# Nanobody recognition of a bacterial DUF3224 domain-containing protein

The target is a bacterial DUF3224 domain-containing protein: MKNILWAAALFIGSEAMAAEFVAQGSFTVKMAPEAEAKGEGLTQGRIAVTKDFSGSLVGKGSGTMLSGITPEQGSAAYVLIERVEGTLDGRAGSFALAHLGLMDKGAPDLRVAIVPGSGTGDLAGIRGAMTLDVGGGRHDYILRYSLEAN

The starting nanobody, numbered sequentially along its chain, is: QVQLQESGGGLVQAGGSLKLSCTASGLTLSTYSAGWFRQIARKKREFVASISRSDGSTNYLDSVKGRFIISRDDAKNTLYLQMNSLKPEDTAVYYCAATPLSTFPWPFGELYYWGQGTQVTVSS

Predicted complex (target, then binder):
Amino acid sequence: MKNILWAAALFIGSEAMAAEFVAQGSFTVKMAPEAEAKGEGLTQGRIAVTKDFSGSLVGKGSGTMLSGITPEQGSAAYVLIERVEGTLDGRAGSFALAHLGLMDKGAPDLRVAIVPGSGTGDLAGIRGAMTLDVGGGRHDYILRYSLEAN
Amino acid sequence: QVQLQESGGGLVQAGGSLKLSCTASGLTLSTYSAGWFRQIARKKREFVASISRSDGSTNYLDSVKGRFIISRDDAKNTLYLQMNSLKPEDTAVYYCAATPLSTFPWPFGELYYWGQGTQVTVSS
């Protein structure tokens, strides 16, 4: 569902823009290693991940992580697809997140995005991205999202 | 369910020593790679020291090598950090962390169990 904002002085090439929302909170995590395979140049892992979200998003996440660890210090990767079911800012439903994390020479590059088309229930049409701050004894998130009309 | 609880922080004079402890419950720490991070005020968290689950090898931040010693007591399910020759720049909140992965540090912190942190303050 779009929130239409009209400001003629601020109009840039469009008569309407979808509203953008900011949700934040924290999560807890459980990890269950399922498999590890050592190969030349890469150790691959498969880890089941479950999360409990609190704050603006209240719900449960579950997914499978694939990791890749190289012999080079500071070089690694992971991907994760997880489904989140619960309530976001009072809207009940589900959606999926996709993670791609890469580390090169110790420098992490992490993207977490809502899988387009994954929204259900009152979250149908959700689009967005998540930022994670996972140090300091907490797992904090900021989810920036919109709800597109279908 | 899984908890990591740090202790042993406090105020110490430069040149002094502290020993940090991290007791785990809800997991068997020896089957995890485990280590320490620290957060200096208004700076990003940085890796300090680790023990790998795969072969027990240790790794250290360059600036603490020779001064800090990481160790583990499997019977007590406890990780330690002996910090010697402390400097004012070691002042930080120290966090215990554990991951099921065979490498530490792992840069994407969502696969860490984290402790709540313990303050270390080194006065000149």
């Amino acid at each position: 569902m779009k929130n239409i904002l009209w400001a003629a002085a601020l109009f840039i090439g469009s008569e309407a823009m979808a509203a953008e929302f900011v949700a934040q909170g924290s999560f807890t995590v459980k990890m269950a290693p399922e498999a590890e395979a050592k190969g030349e140049g890469l150790t691959q892992g498969r880890i089941a991940v479950t999360k409990d979200f609190s704050g603006s998003l209240v719900g449960k996440g579950s997914g499978t992580m694939l990791s890749g660890i190289t012999p080079e210090q500071g070089s690694a990767a992971y991907v994760l697809i997880e489904r989140v079911e619960g309530t976001l800012d009072g809207r009940a439903g589900s959606f999926a997140l996709a993670h791609l994390g890469l580390m090169d020479k110790g420098a992490p590059d992490l993207r977490v995005a809502i899988v387009p088309g994954s929204g259900t229930g009152d979250l149908a049409g959700i689009r967005g991205a998540m930022t994670l701050d996972v140090g300091g004894g907490r797992h904090d998130y900021i989810l920036r999202y919109s709800l597109e009309a279908n | 369910q899984v908890q990591l609880q740090e202790s042993g922080g406090g105020l110490v004079q430069a040149g002094g020593s502290l020993k940090l402890s991290c007791t785990a419950s809800g997991l068997t720490l020896s089957t995890y790679s485990a280590g320490w991070f620290r957060q200096i005020a208004r700076k990003k968290r940085e890796f300090v020291a680790s023990i790998s689950r795969s072969d027990g090898s240790t790794n250290y931040l360059d600036s603490v090598k020779g001064r800090f010693i990481i160790s583990r007591d499997d019977a007590k399910n406890t990780l330690y950090l002996q910090m010697n020759s402390l400097k004012p720049e070691d002042t930080a909140v120290y966090y215990c962390a554990a991951t099921p992965l065979s490498t530490f540090p792992w840069p994407f912190g969502e696969l860490y169990y984290w402790g709540q942190g313990t303050q270390v303050t080194v006065s000149s």

Every structure and binding outcome here comes from prediction, and none has been measured.

Round 1. The starting nanobody is the first template, and it receives S102N/E110F/L111W, all in CDR3. S102 grazes target E36, T43 and I69, while L111 rests on target M31 and M65. E110 packs on target F27, forms a salt bridge with K51 and hydrogen-bonds to Y78 and H99. The variant is predicted to bind worse and has no reliable pose. Two bulky aromatics may fit poorly, and phenylalanine cannot replace the glutamate's polar bonds.

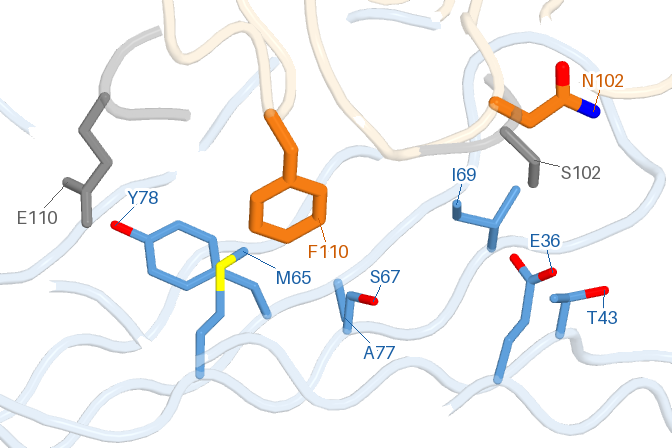
E110F and S102N overlaid on the template's pose near target E36, M65, I69 and Y78, with old side chains gray, new ones orange and target residues blue. Throughout, dashed lines are the polar contacts of just the one model drawn; the discussion ignores those that don't recur across predictions.

Round 2. The edits are T31S/L101V/P107S. T31 in CDR1 has no lasting contact, while in CDR3, L101 lies against target I47 and P107 against target M103. Predicted binding is improved, and this variant becomes the template. S31 stays free, V101 brushes target I47, S67 and I69, and S107 hydrogen-bonds to the backbone of target G106. Binder Y32 gains a hydrogen bond to the target M31 backbone and packs on P33. Smaller side chains may let the loops settle, though no single edit can be credited.

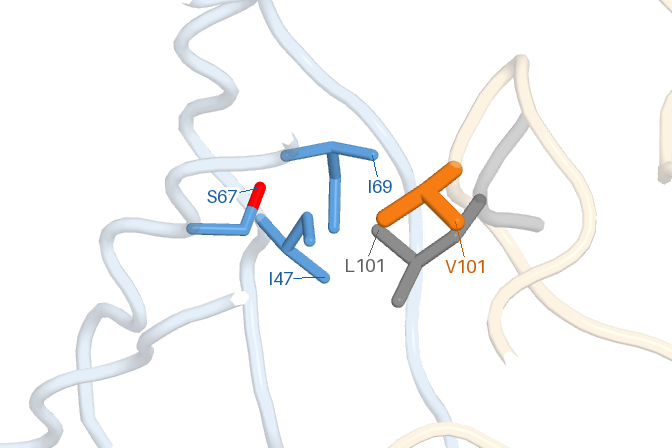
L101V with target I47, S67 and I69.

Round 3. T103F/S107N alters two CDR3 residues, T103 lying on target I69 and S107 bonding to the target G106 backbone. Predicted binding is essentially unchanged, and the template stays. F103 still rests on I69, and N107 keeps the hydrogen bond while adding packing on target M103, G106 and P108. These positions seem to have room for larger side chains without rewarding them.

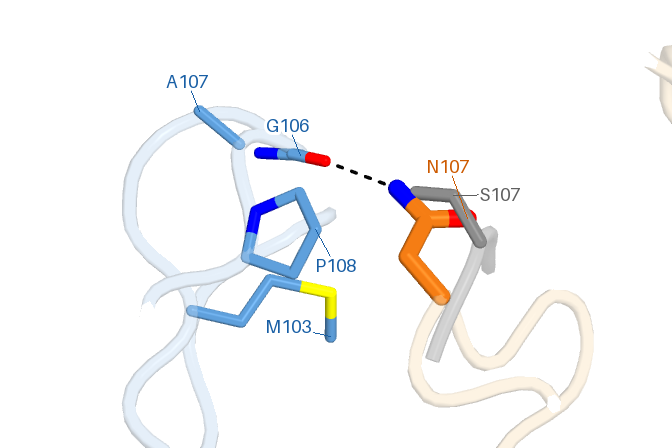
S107N with target M103, G106, A107 and P108.

Round 4. In S52N/W106D, the CDR2 serine has no persistent contact, and the CDR3 tryptophan packs on target Q73 in the current template. The pair is predicted to be advantageous and is carried into the template. N52 stays clear of the target, while D106 makes a backbone-to-backbone hydrogen bond with target G74. Binder P105 takes over from T103 on target I69, and framework R45 leaves target G135. Shedding the large ring may let CDR3 approach the target loop more closely, although N52 could also contribute.

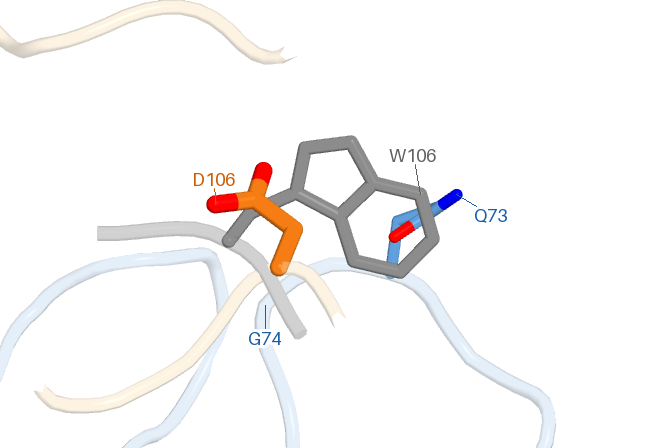
W106D with target Q73 and G74.

Round 5. Y32W/P100R changes CDR1 and CDR3 together. Y32 hydrogen-bonds to the backbone of target M31, and P100 sits against target M31, P33 and I47. The result is a far poorer predicted binder, with no dependable placement on the target. Tryptophan lacks the tyrosine hydroxyl, and arginine brings a long, charged chain to a nonpolar patch. Either could explain the loss.

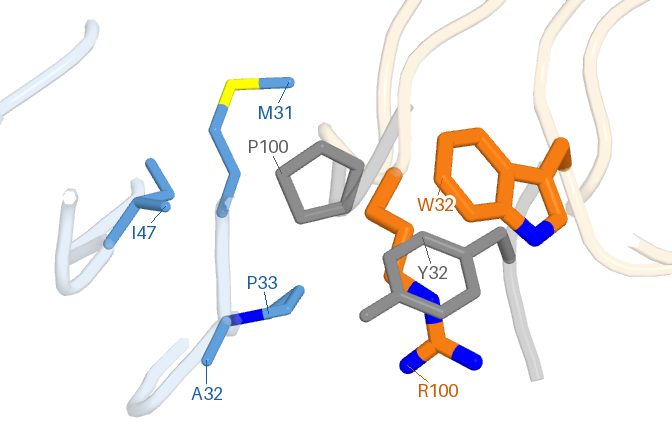
P100R and Y32W with target M31, A32, P33 and I47.

Round 6. The CDR3 edits G109K/Y112I replace a glycine that skims target V134 and a tyrosine in light contact with target M31 and H139. Predicted binding is greatly reduced. K109 packs on V134, and I112 only brushes M31. Binder S102 loses its hydrogen bonds to target E36, and framework Y95 leaves target G136. New hydrogen bonds from binder S54 to target E36 and from binder S107 to target G106 apparently do not compensate. The original residues may matter more for loop shape than for direct contact.

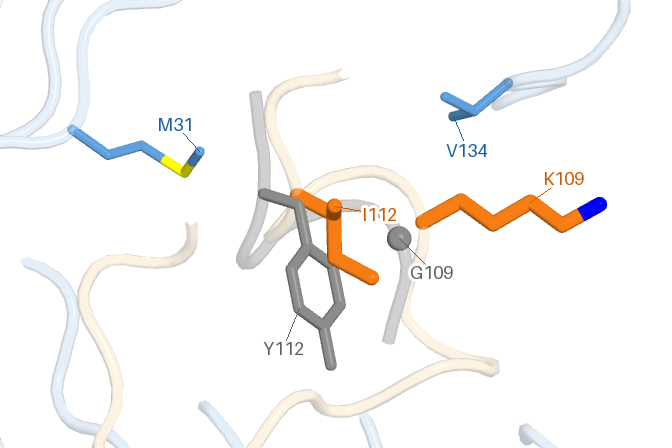
G109K and Y112I with target M31 and V134.

Round 7. P100S/V101D/L111I edits three nonpolar CDR3 residues. P100 covers target M31, P33 and I47, V101 lightly meets target E36, I47, S67 and I69, and L111 rests on target M65. The combination is predicted to be very damaging, and no credible pose emerges. Serine gives up proline's rigidity and nonpolar surface, aspartate would sit near the like-charged E36, and isoleucine branches closer to the backbone than leucine. Their effects cannot be separated.

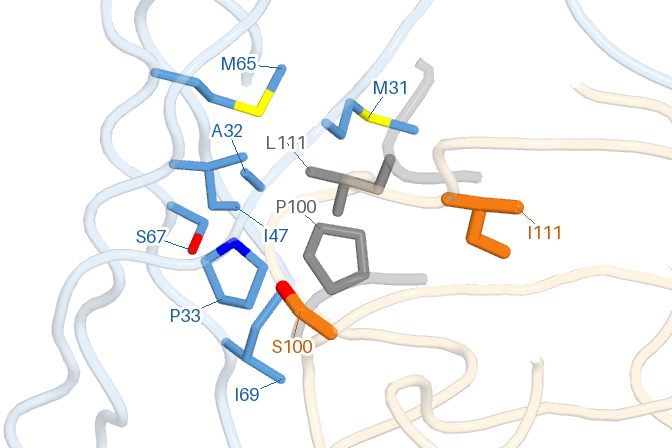
P100S and L111I overlaid on the template's pose near target M31, P33, I47 and M65.

Round 8. T103V/G109K/Y112I combines the edits of round 6 with one at T103, which has no stable contact in this template. G109 lies just beside target V134, and Y112 beside target M31 and H139. This variant is predicted to bind worse than the template. V103 packs on target I69 and K109 on V134, but binder S102 again releases target E36 and binder Y95 releases target G136. The setback is milder than in round 6, so valine's nonpolar contact may recover some ground.

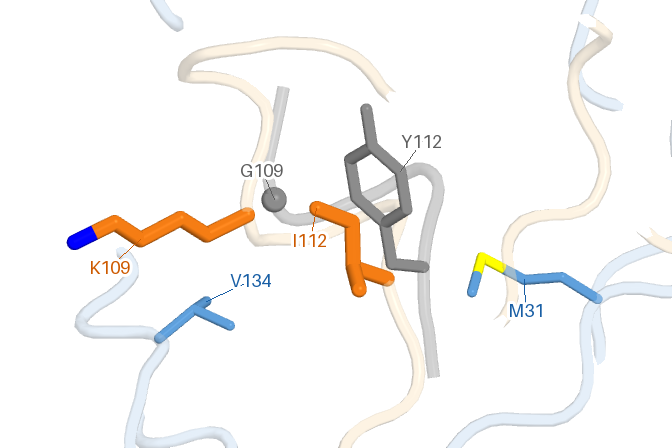
Y112I and G109K with target M31 and V134.

Round 9. T103V/G109K leaves Y112 in place, changing only the uncontacted threonine and the glycine near target V134. The pair is predicted to be harmful. V103 meets target I69 as binder P105 leaves it, and K109 lies on V134. Binder E110 and L111 gain contact with target Y78, but the Y95 contact and the backbone bond from S102 to target E36 are lost. Keeping the tyrosine brings no rescue, which casts suspicion on lysine at a position that may need glycine's flexibility.

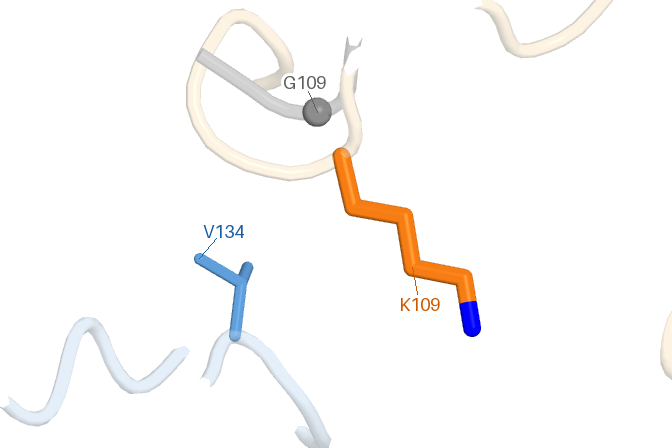
G109K with target V134.

Round 10. The edits are A34V/G109K/Y112I. A34 in CDR1 makes no regular contact, while G109 grazes target V134 and Y112 grazes target M31 and H139. The variant is predicted to bind much worse. V34 does not engage the target, K109 packs on V134, and binder S102 and Y95 lose the same contacts as in round 6. Valine at 34 appears to do nothing to offset the CDR3 pair.

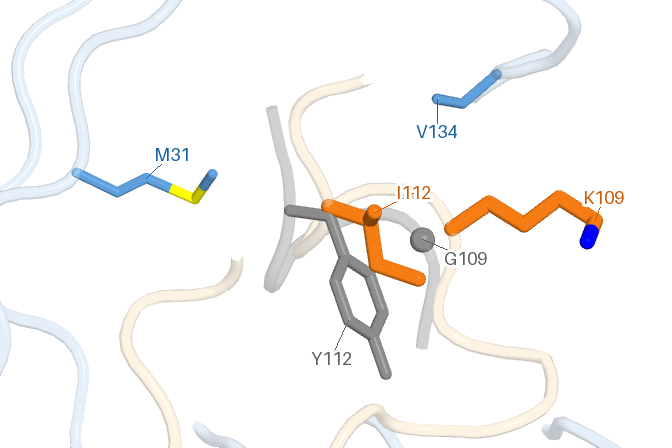
Y112I and G109K with target M31 and V134.

Round 11. S57R/Y112I keeps G109. S57 in CDR2 has no sustained contact, and Y112 lightly touches target M31 and H139. Predicted binding is reduced. R57 finds no partner, and I112 only skims M31. Binder F108 gains target A76, but binder Y95, P105 and D106 lose target G136, I69 and G74, respectively. The tyrosine may help brace CDR3, though an effect of the arginine cannot be excluded.

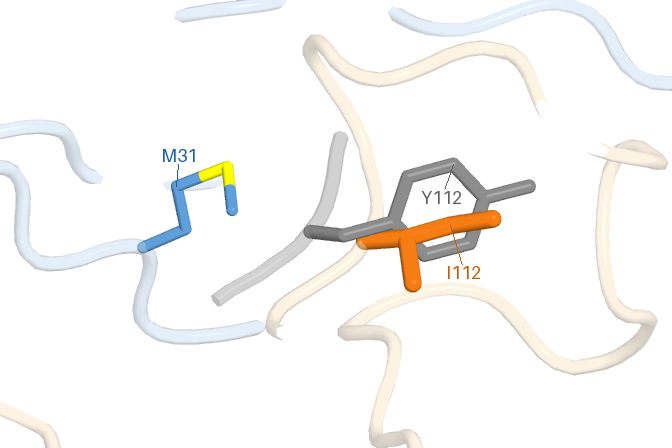
Y112I with target M31.

Round 12. Y32G/Y113M replaces two tyrosines that hydrogen-bond to the backbone of target M31. Y113, at the end of CDR3, also packs along target V29, K30 and M31. The edits are predicted to be severely damaging, leaving the nanobody without a trustworthy pose. Glycine removes one side chain entirely, and methionine offers neither a flat ring nor a hydroxyl. The two tyrosines plausibly secure this target strand together.

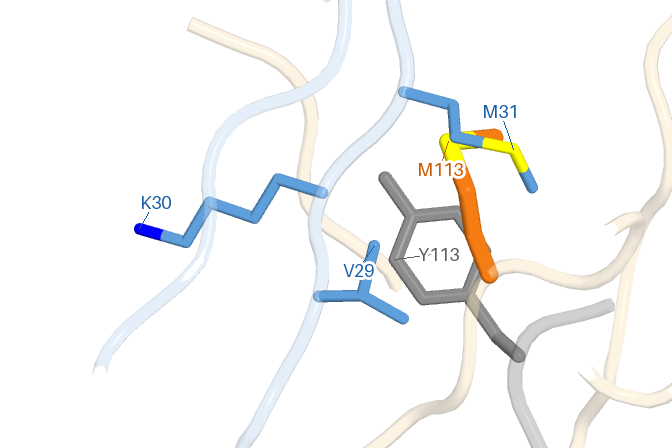
Y113M with target V29, K30 and M31.

Round 13. S102P/D106W/F108G lies wholly in CDR3. S102 bonds to target E36 through backbone and side chain, and D106 pairs its backbone with target G74. F108 nestles against target A77, Y78, G101, L102, M103 and P108. A much poorer predicted binder results. P102 merely packs on E36, W106 finds no lasting contact, and G108 hardly reaches Y78 and M103. Binder E110 gains hydrogen bonds to target Y78 and H99, probably too little to offset the vacated phenylalanine site and proline's inability to donate a hydrogen bond.

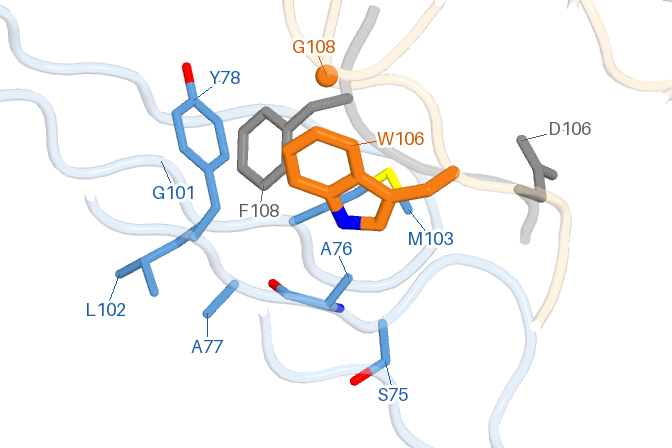
F108G and D106W with target A77, Y78, G101, L102 and M103.

Round 14. S102G/E110F exchanges the serine bonded to target E36 and the glutamate that now packs on target Y78, L132 and V134. Predicted binding is sharply reduced. The pose shifts, with G102 only grazing target I69 and F110 extending its packing to target F27 and H139. Binder Y95, P105 and D106 lose their template contacts. As in round 1, phenylalanine at 110 accompanies a loss, perhaps because its bulk displaces the loop, but both variants also replace S102.

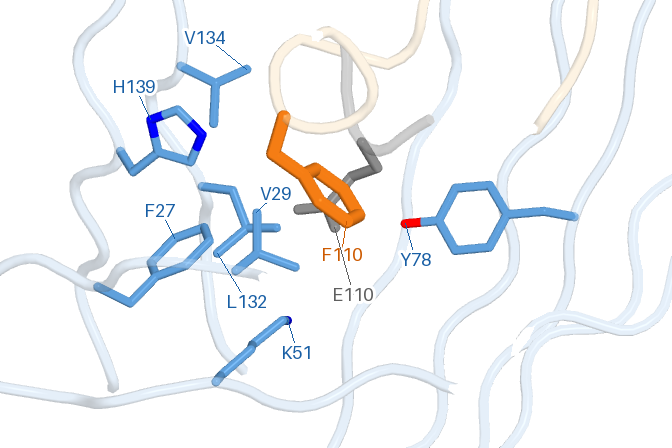
E110F with target F27, Y78, L132, V134 and H139.

Round 15. T103I/D106K/Y112P acts across CDR3. T103 has no steady partner, D106 bonds to target G74 through the backbone, and Y112 brushes target M31 and H139. The set is predicted to be very harmful, and the nanobody cannot be placed with confidence. Because rounds 3 and 8 suggest room at 103, likelier causes are the charge reversal at 106 or a proline constraining the backbone beside binder Y113.

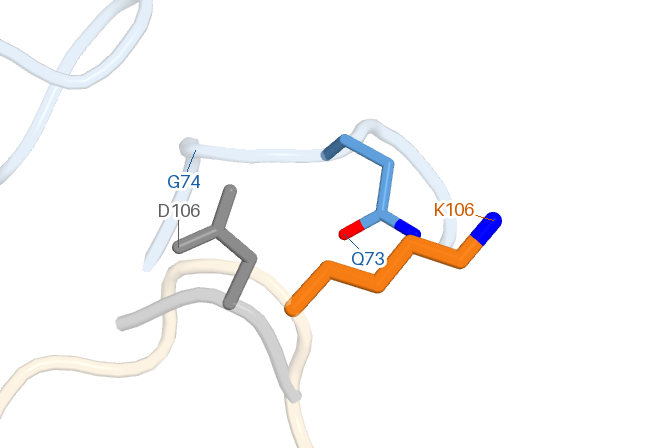
D106K overlaid on the template's pose near target Q73 and G74.

Round 16. In R53K/D106Y/F108D, the CDR2 arginine forms a salt bridge with target E36, and D106 bonds to the target G74 backbone. F108 occupies the site around target Y78 and M103. The variant is a poorer predicted binder. K53 keeps the charge but loses the bridge, only skimming target P33. Y106 packs on target Q73, and D108 makes slight contact with target M103, G106 and P108. Aspartate probably suits this largely nonpolar site poorly. The contacts do not clearly explain why the loss is milder than in round 13.

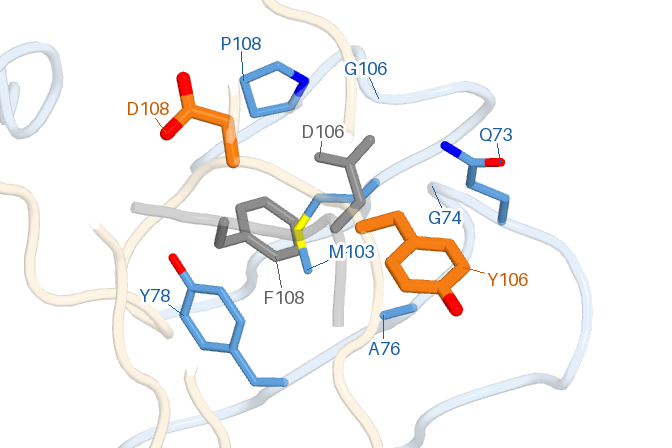
F108D and D106Y with target Q73, G74, Y78, M103 and P108.

Round 17. P105L/E110P/L111N changes three CDR3 packing residues. P105 rests on target I69, E110 on target Y78, L132 and V134, and L111 on target M65. The variant is predicted to bind far worse and yields no convincing pose. Removing one proline and adding another may reshape the loop, while asparagine puts a polar amide against a nonpolar methionine.

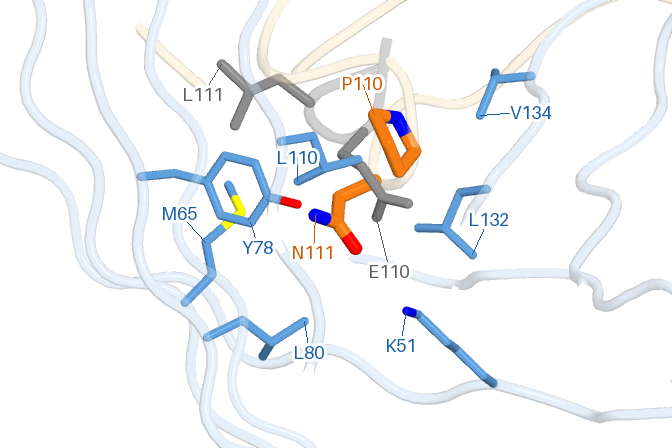
E110P and L111N with target M65, Y78, L132 and V134.

The best design is the template from round 4, carrying T31S/S52N/L101V/W106D/P107S. It is predicted to bind far better than the starting nanobody, with moderate confidence in the modelled interface. Its sequence is: QVQLQESGGGLVQAGGSLKLSCTASGLTLSSYSAGWFRQIARKKREFVASINRSDGSTNYLDSVKGRFIISRDDAKNTLYLQMNSLKPEDTAVYYCAATPVSTFPDSFGELYYWGQGTQVTVSS

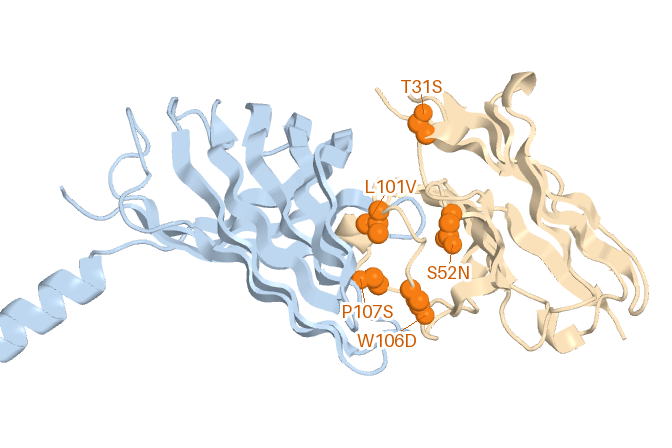
The final complex, with the target pale blue, the binder pale orange and side chains that differ from the start as orange spheres.

The predictions favor a binder that lays CDR3 across the target's strands, although edits made in groups leave each position's role an inference. Nonpolar contact comes from an aromatic F108 near target Y78 and M103, a compact P100 on target M31, P33 and I47, P105 on target I69, and L111 on target M65. Tyrosines at 32 and 113 hold the target M31 backbone, R53 and S102 engage target E36, and glutamate remains the preferred residue at 110 beside target Y78, L132 and V134.

The favored loop also has modest side chains at 101, 106 and 107 and retains G109 and Y112, while 103 appears permissive. The predictions argue against charged or polar replacements on the nonpolar patches, prolines at new CDR3 positions, and added bulk at 109 to 111. Extra packing does not appear to pay when it costs the hydrogen bonds that position the loop.